# Nanobody side chains against NIP7

The target is the 60S ribosome subunit biogenesis protein NIP7, from leotiomyceta.

Target sequence: MRPLTETEQKTVFEKLANYCTDLKSLIAPLDDGDRYVFRLNHSRVYYVRLSVANLATSVSRDALLSLGTCLGKMTKTGKFRLHITALPILSEHARHKIWVKDNGAQPFLYGSNVVKAHVGRWSEDCPEHSGVVVYSMADIPLGFGVTARSTTEARRLDPTGIVCFRQSDCGEYLRDEDTLFAG

Starting nanobody, numbered sequentially along the chain: QVQLQESGGGLVQAGGSLRLSCAASGRTFSDYTMGWFRQAPGKEREFVAAVFALTGETYNADSVKGRFTISRDNAKNTVSLQMNSLKPEDTAVYYCAALNERGSRSVEFQYWGQGTQVTVSS

Structure prediction before any mutation:
């Protein structure tokens, strides 16, 4: 594992800012004096304790496949793509939220966008094209995406109107297992 | 690509019934949410009814609830709209439309038929 460059860190923070309210809290000192940091390993960005990252520096990088939460992958063009494995971090800090009814959870987990008929609740004043975390009505995180309409405009949609374009969902753990967990 | 063709429109007296049909050609009809929309002269196109691909759930606009019933037949690649207790206010061109629930990055229905005229006389 290696530290991110300034450019890489800016790119990762810009992507996280689409979804998260308080990026500084992600790297703030913990009660035990440790803190979380971002590290790159085989194009994947990890959110890991500094103490663990320092141990990984003293051991072969290839012998340590994954020691933290994978947030996503740096592309060859220098962009950053979030993966579903980031969901615990995104859901803890979510700026905007959509809660789907029971009958909307399964279609979402099978890769469908979120339609108006399946929305039980959502954040007030959410802009169009904003990062959003998708939950069940029991507050269980299901995935994340990007709003297709503002909250105000979405209220006027027909039942089939798309309110959120899916980016990632927990069903990916079953469909894409080999690519999600490879180090 | 999906091509859609409506049929079954016509002239009917108030209180009467019509059944619209929409034939789909192309691949994977069962993957599409199917809908009926209508447009009266001088008005915007409005939602009438839909049937979801994945769940099979149906939804009707309030103005037609209890009078219109949407159904689909995936074996025949058709969607139908049974229209009962017709009113003069139901006079419009009725359009069949299709939307792929997965992978769409458009908020609008992707495929549209050419429409069929329904005229309800008083």
């Amino acid at each position: 594992m290696r530290p991110l460059t300034e450019t890489e860190q800016k790119t990762v923070f810009e992507k996280l800012a689409n979804y998260c309210t308080d990026l500084k809290s992600l790297i703030a000192p913990l009660d035990d004096g440790d803190r979380y940091v971002f590290r790159l390993n085989h194009s994947r960005v990890y959110y890991v304790r500094l103490s663990v990252a320092n141990l990984a520096t003293s051991v072969s990088r290839d012998a340590l496949l994954s020691l933290g939460t994978c947030l996503g992958k740096m592309t060859k063009t220098g962009k950053f793509r979030l993966h579903i494995t980031a969901l615990p971090i995104l859901s803890e800090h979510a700026r905007h939220k959509i809660w789907v009814k029971d009958n909307g959870a399964q279609p979402f987990l099978y890769g469908s966008n979120v339609v108006k008929a399946h929305v039980g609740r959502w954040s007030e004043d959410c802009p169009e094209h904003s990062g959003v975390v998708v939950y069940s009505m029991a507050d269980i995180p299901l995935g994340f995406g990007v709003t297709a309409r503002s909250t105000t405009e979405a209220r006027r949609l027909d039942p089939t109107g798309i309110v959120c374009f899916r980016q990632s969902d927990c069903g990916e753990y079953l469909r894409d297992e080999d690519t999600l967990f490879a180090g | 690509q999906v091509q859609l063709q409506e049929s079954g429109g016509g002239l009917v007296q108030a209180g009467g019934s019509l059944r619209l049909s929409c034939a789909a050609s192309g691949r994977t009809f069962s993957d599409y949410t199917m809908g009926w929309f209508r447009q009266a002269p001088g008005k915007e196109r409005e939602f009438v009814a839909a049937v979801f691909a994945l769940t099979g759930e149906t939804y009707n606009a309030d103005s037609v609830k209890g009078r219109f019933t949407i159904s689909r037949d995936n074996a025949k690649n058709t969607v139908s709209l049974q229209m009962n207790s017709l009113k003069p206010e139901d006079t419009a061109v009725y359009y069949c439309a299709a939307l792929n629930e997965r992978g769409s990055r458009s908020v609008e229905f992707q495929y549209w038929g050419q429409g069929t005229q329904v005229t309800v006389s008083s």

All structures and outcomes described here are a structural model's predictions, plausible but untested by experiment.

## The CDR3 and CDR2 loops

Problem: The first round gives a glycine in the binder's CDR3 an acidic side chain. How does G103D compare with the starting design?

Solution: It scores below the starting design, which remains the baseline, meaning the best design so far. G103 only grazes target G111, whereas D103 makes a backbone hydrogen bond to target N113. However, binder R105 loses both its contact with target F165 and its hydrogen bond to the backbone of target R166. The replacement may shift the loop, costing more than the new bond provides.

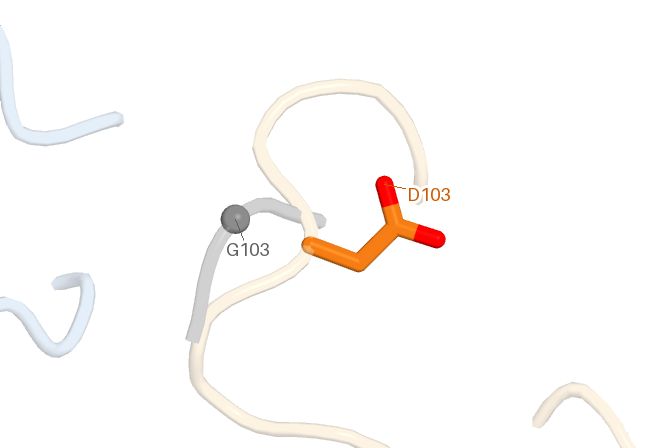
G103D, with the old side chain in gray and the new in orange; target residues, blue in close-ups, are too distant to appear here. These views use one predicted model apiece and draw its polar contacts as dashes; the discussion ignores those that don't recur across predictions.

Problem: E57R reverses a charge in the binder's CDR2. What follows?

Solution: The variant is expected to be a far weaker binder. E57 rests against target N103 and hydrogen-bonds to both N103 and H118, but with arginine the nanobody cannot be placed reliably. A carboxylate accepts hydrogen bonds, while the longer, positive arginine side chain donates them, so it probably cannot serve the same partners.

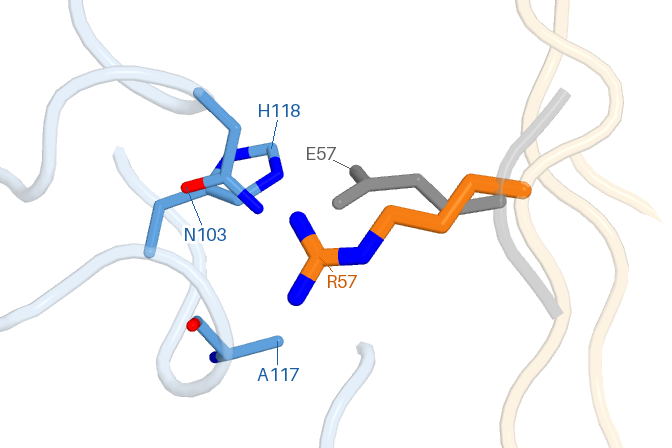
E57R laid onto the baseline's pose, with target N103, A117 and H118.

Problem: What happens when S106G removes a small polar side chain from CDR3?

Solution: The design scores below the baseline. Serine and glycine alike only brush target I162 and F165, and the changes lie elsewhere. The backbone hydrogen bond to target N113 passes from binder S104 to G103, and binder R105 lets go of target F165 and R166. Serine may therefore help maintain the loop's shape.

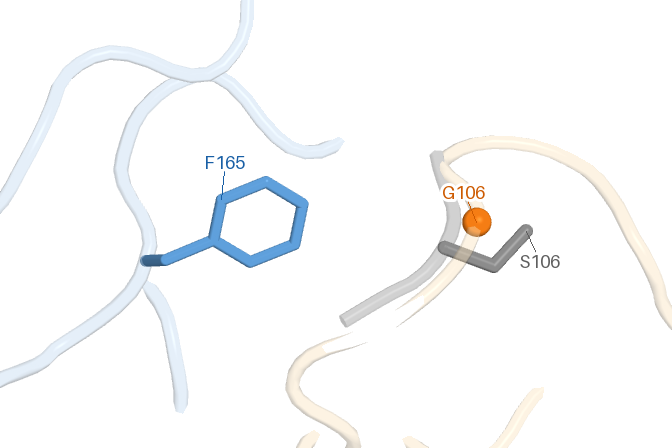
S106G beside target F165.

Problem: Y59F takes the hydroxyl off a CDR2 tyrosine. How does the design respond?

Solution: It scores about level with the baseline, and Y59 stays. Either ring lies against target A117 and P159. These nonpolar side chains offer no hydrogen-bonding partner, which may be why the hydroxyl is dispensable.

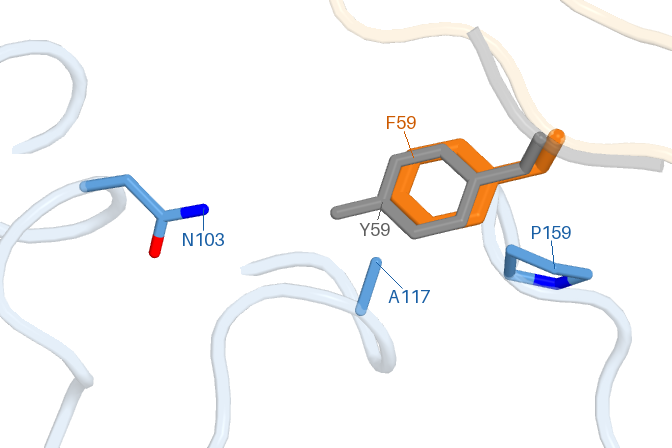
Y59F with target N103, A117 and P159.

Problem: Binder S104, in CDR3, makes a backbone hydrogen bond to target N113. What does S104G do?

Solution: A weaker binder is expected. G104 loses that bond and keeps only glancing contact with target N113 and F165. Binder F52 also parts from target H118, and binder R105 loses its bond to the backbone of target R166. Glycine's extra freedom plausibly loosens the loop.

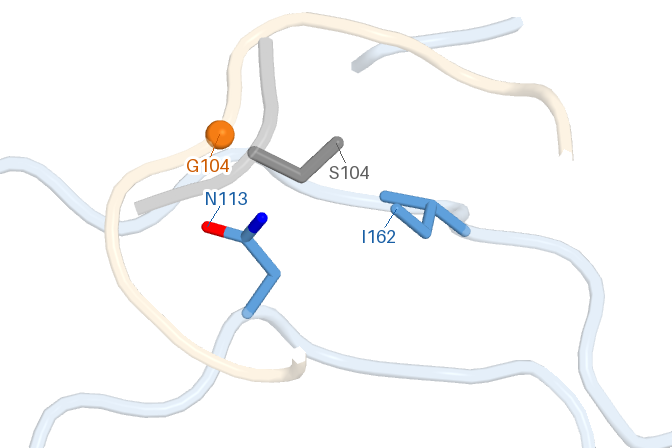
S104G near target N113 and I162.

Problem: S104Y puts a large aromatic side chain at the same position. How does it fare?

Solution: It scores below the baseline, so serine remains. Y104 retains the backbone hydrogen bond to target N113, and the contacts do not explain the drop. The ring gains no steady contact and may simply be awkward to accommodate.

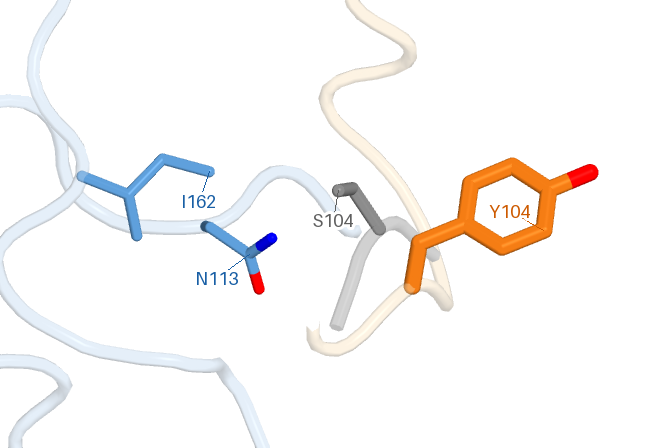
S104Y near target N113 and I162.

## The target surface around V115 and T160

Problem: F52Y adds a hydroxyl to a CDR2 phenylalanine. What is the effect?

Solution: The variant scores far below the baseline. F52 nestles among target V115, A117, H118 and T160, whereas the tyrosine version yields no dependable arrangement of the complex. The site may lack either room or a partner for a hydroxyl at the ring's tip, although the same group makes little difference at binder position 59.

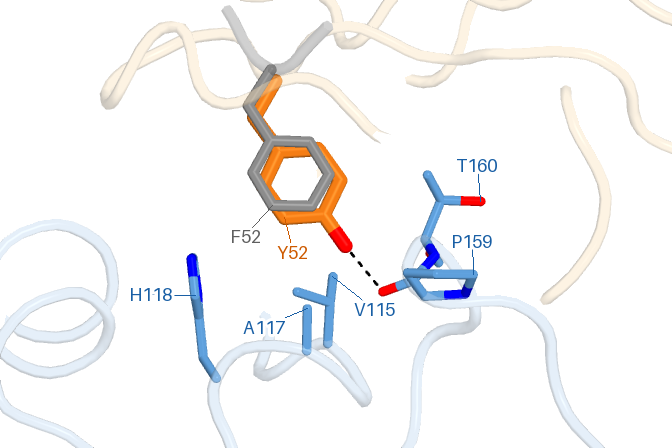
F52Y among target V115, A117, H118, P159 and T160.

Problem: How does F52I, which exchanges that ring for a branched aliphatic side chain, compare with the baseline?

Solution: It is expected to be a far weaker binder, and F52 stays. The well-defined seat of phenylalanine gives way to an uncertain placement of the nanobody. Hydrophobicity alone seems insufficient: isoleucine is shorter, branches next to the backbone and has no flat face.

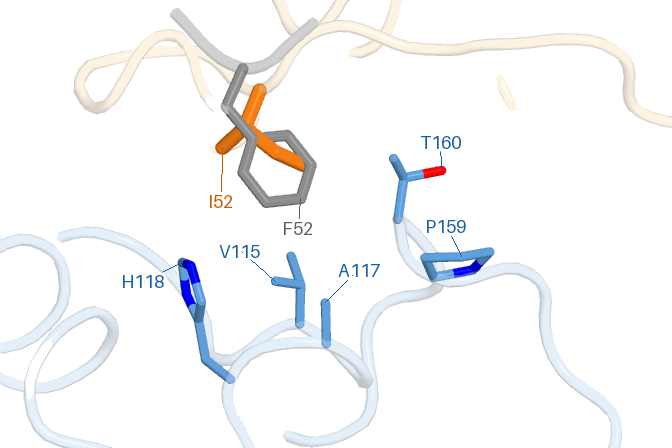
F52I among target V115, A117, H118, P159 and T160.

Problem: L99V shortens a hydrophobic side chain at the start of CDR3. Where does the design land?

Solution: It scores above the baseline, and L99V is carried forward. L99 only skims target T160 and I162, and V99 has no consistent target contact, so direct contacts do not account for the gain. An effect on how the loop's base settles is possible.

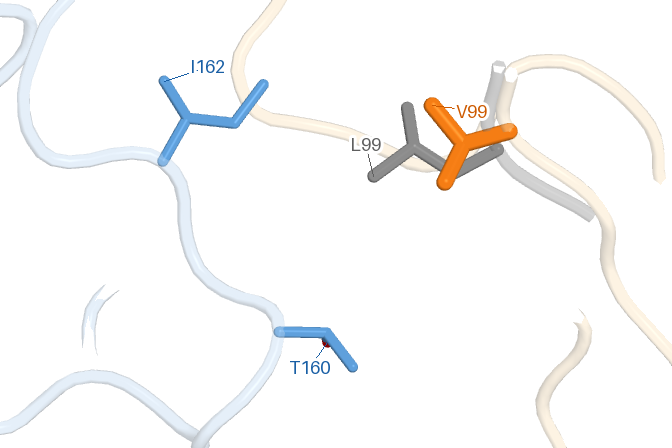
L99V with target T160 and I162.

## CDR3 along target Y110 to N113

Problem: With V99 in place, R102S trades a long, positive CDR3 side chain for a short, neutral one. What results?

Solution: The expected result is a weaker binder, so R102 is retained. In this baseline arginine lies along target G111 and S112, which serine scarcely reaches. Binder R105 also ends up near the like charge of target R166. Both the lost surface contact and the repulsion could contribute.

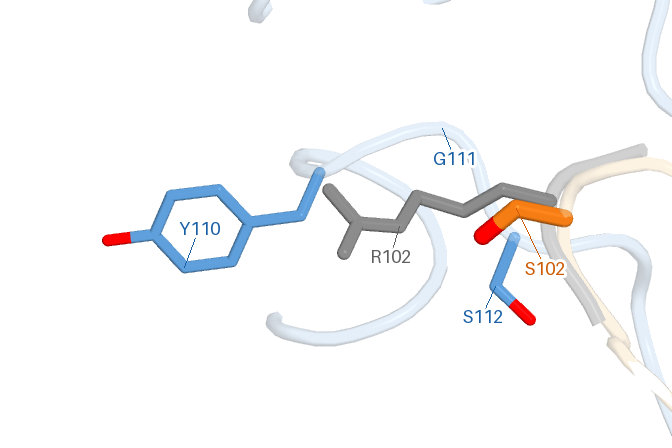
R102S beside target Y110, G111 and S112.

Problem: E101Q turns a CDR3 carboxylate into an amide of similar size. How does this round turn out?

Solution: The variant is expected to be a stronger binder, making L99V+E101Q the baseline. Q101 keeps both backbone hydrogen bonds that E101 makes with target N113, including the one joining the two main chains. It also settles against target S112, V115 and I162, while binder R102 gains contact with target Y110. A neutral amide is probably easier than a charge to bury against this partly nonpolar surface.

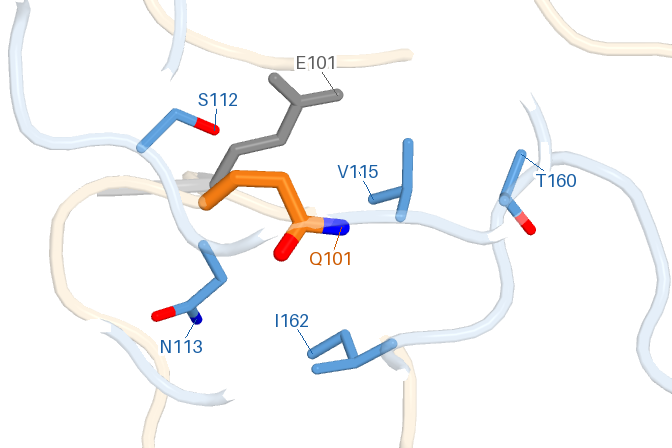
E101Q with target S112, N113, V115, T160 and I162.

## The binder's neighbours of target T160

Problem: Back in CDR2, what comes of F52L?

Solution: It scores below the baseline. Here F52 touches target V115, H118 and T160, and leucine keeps V115 and T160 but misses H118. Binder T33 and A50 now meet target T160, and binder V107 meets target A148. Against that, binder Q101 loses target V115, and binder R102 loses target Y110 and S112. Leucine seems to fill the site only partly, with the nanobody shifting around it.

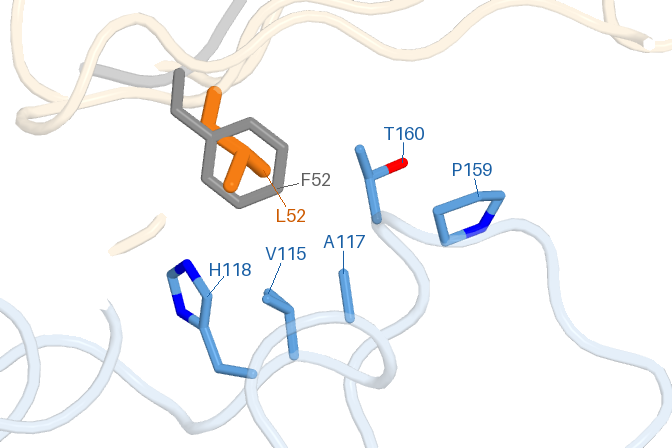
F52L among target V115, A117, H118, P159 and T160.

Problem: F52S makes the same position small and polar. What is predicted?

Solution: A far weaker binder is expected, and the baseline stands. Where phenylalanine meets target V115, H118 and T160, serine gives no trustworthy model of the complex. It presumably leaves the space of the ring largely empty.

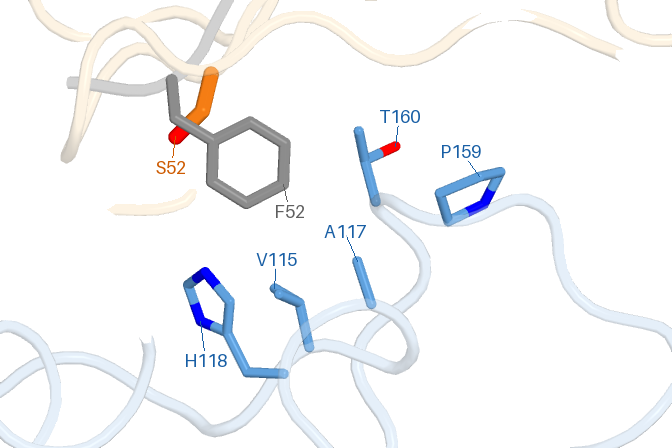
F52S among target V115, A117, H118, P159 and T160.

Problem: F109Y adds a hydroxyl to a ring late in CDR3. How does it compare?

Solution: The two designs score about the same, and F109 is kept. Y109 preserves the contact with target T160 and adds a hydrogen bond to it, but binder R105 comes close to positively charged target R166. That repulsion, or the cost of taking the hydroxyl out of water, may cancel the bond's benefit.

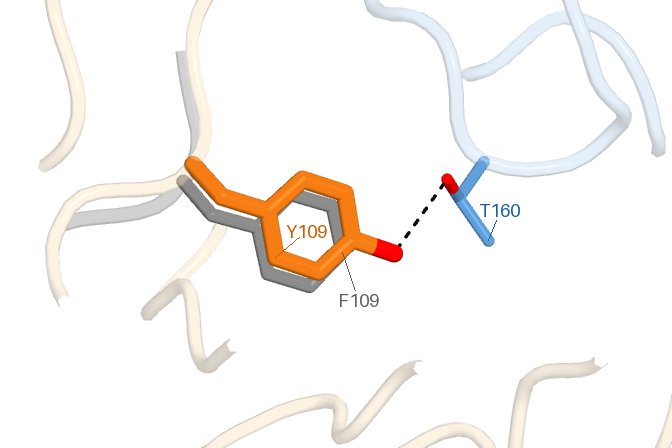
F109Y beside target T160.

Problem: What does V99R achieve by placing a long, charged side chain at the base of CDR3?

Solution: Expected binding is essentially unchanged, so V99 remains. Unlike valine, arginine reaches the target, touching I162 and hydrogen-bonding to the backbone of T160. Meanwhile binder Q101 loses its contacts with target V115 and I162. The two binder side chains may be competing for one patch.

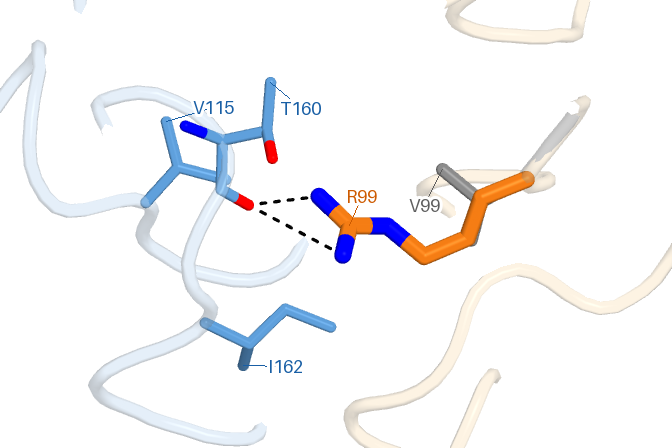
V99R with target V115, T160 and I162.

## Around target N113, F165 and P159

Problem: S104N exchanges a CDR3 hydroxyl for a short amide. What is the outcome?

Solution: The design scores above the baseline, and S104N joins L99V+E101Q. Asparagine keeps serine's backbone hydrogen bond to target N113, and binder Q101 now also fits closely against N113. Since glycine and tyrosine both fare worse than serine, a compact polar residue may best support this stretch of loop. The gain from asparagine may come indirectly, through Q101.

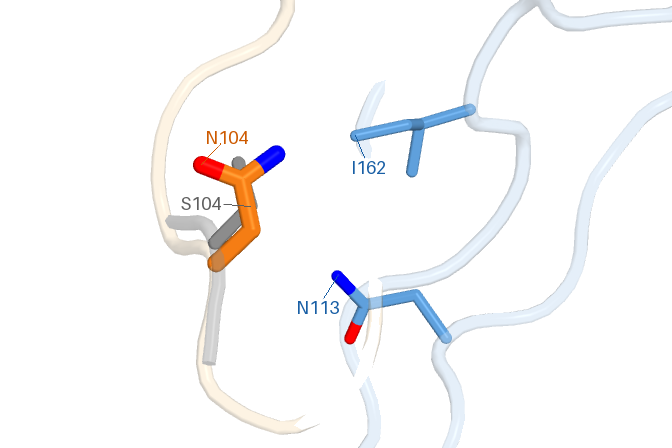
S104N near target N113 and I162.

Problem: S106F introduces an aromatic ring into CDR3, near the nonpolar target residues I162 and F165. How does the design fare?

Solution: It scores far below the baseline, and S106 stays. Like serine, phenylalanine makes only marginal contact with those residues, and binder R102 loses its contact with target Y110. These changes hardly explain so large a drop, though the bulk may strain the loop.

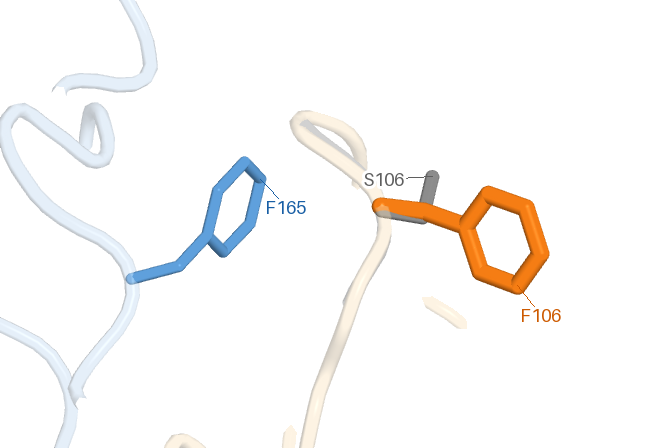
S106F beside target F165.

Problem: Y59L swaps a CDR2 ring for an aliphatic side chain. What happens?

Solution: The variant is expected to be a weaker binder and is set aside. Leucine still touches target A117 and P159, but binder F52 loses target A117 and T160, and binder E57 no longer rests against target N103. Because phenylalanine is tolerated at position 59, a ring there probably helps seat the rest of CDR2.

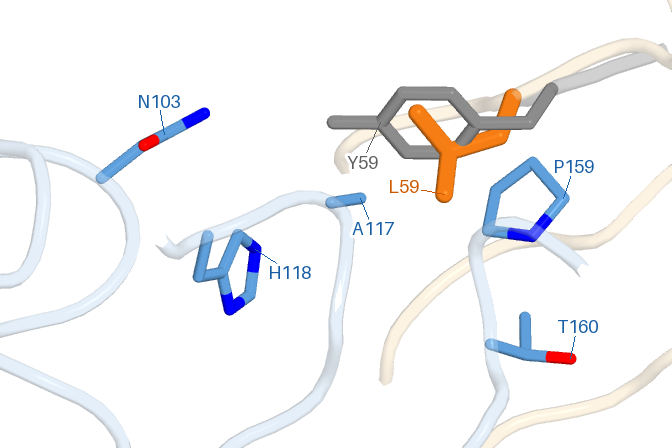
Y59L with target N103, A117, H118, P159 and T160.

## The whole interface

The best design overall is L99V+E101Q+S104N. It scores far above the starting nanobody, and its interface is predicted with confidence.

Final sequence: QVQLQESGGGLVQAGGSLRLSCAASGRTFSDYTMGWFRQAPGKEREFVAAVFALTGETYNADSVKGRFTISRDNAKNTVSLQMNSLKPEDTAVYYCAAVNQRGNRSVEFQYWGQGTQVTVSS

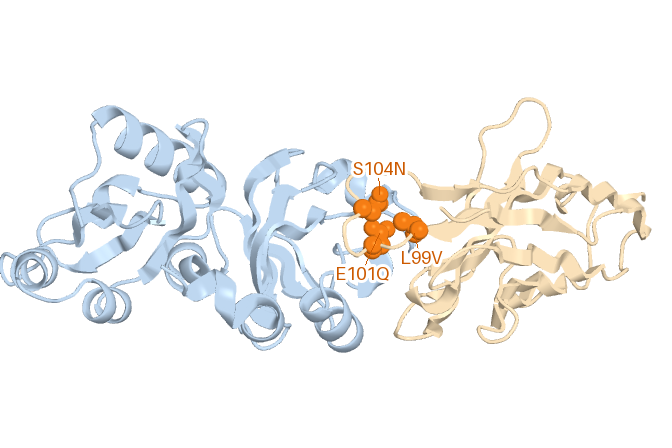
The whole final complex, with the target in pale blue, the binder in pale orange and the side chains of L99V+E101Q+S104N as orange spheres.

In CDR2, the predictions favor phenylalanine at binder position 52, against target V115, A117, H118 and T160. They also favor glutamate at 57, bonded to target N103 and H118, and either tyrosine or phenylalanine at 59, over target A117 and P159.

In CDR3, they favor neutral glutamine at 101 and compact, polar asparagine at 104, both hydrogen-bonded to target N113, along with a long arginine at 102 beside target Y110 to S112. Glycine at 103 and serine at 106 seem to preserve the loop's shape. Valine is preferred to leucine at 99, with arginine about equal to valine, and either phenylalanine or tyrosine at 109 covers target T160.

Several supporting contacts go untested by replacement: binder F47 with target D158 to T160, binder L54 with target Q106, P107 and Y110, binder R105 with target F165 and R166, and binder V107 with target R149 and F165.

The predictions weigh most heavily against tyrosine, isoleucine or serine at binder position 52, arginine at 57 and phenylalanine at 106. They also disfavor leucine at 52 or 59, serine at 102, aspartate at 103, glycine at 104 or 106, and tyrosine at 104. An extra hydrogen bond does not by itself ensure a predicted gain, so each replacement needs to be judged together with what happens to its neighbours.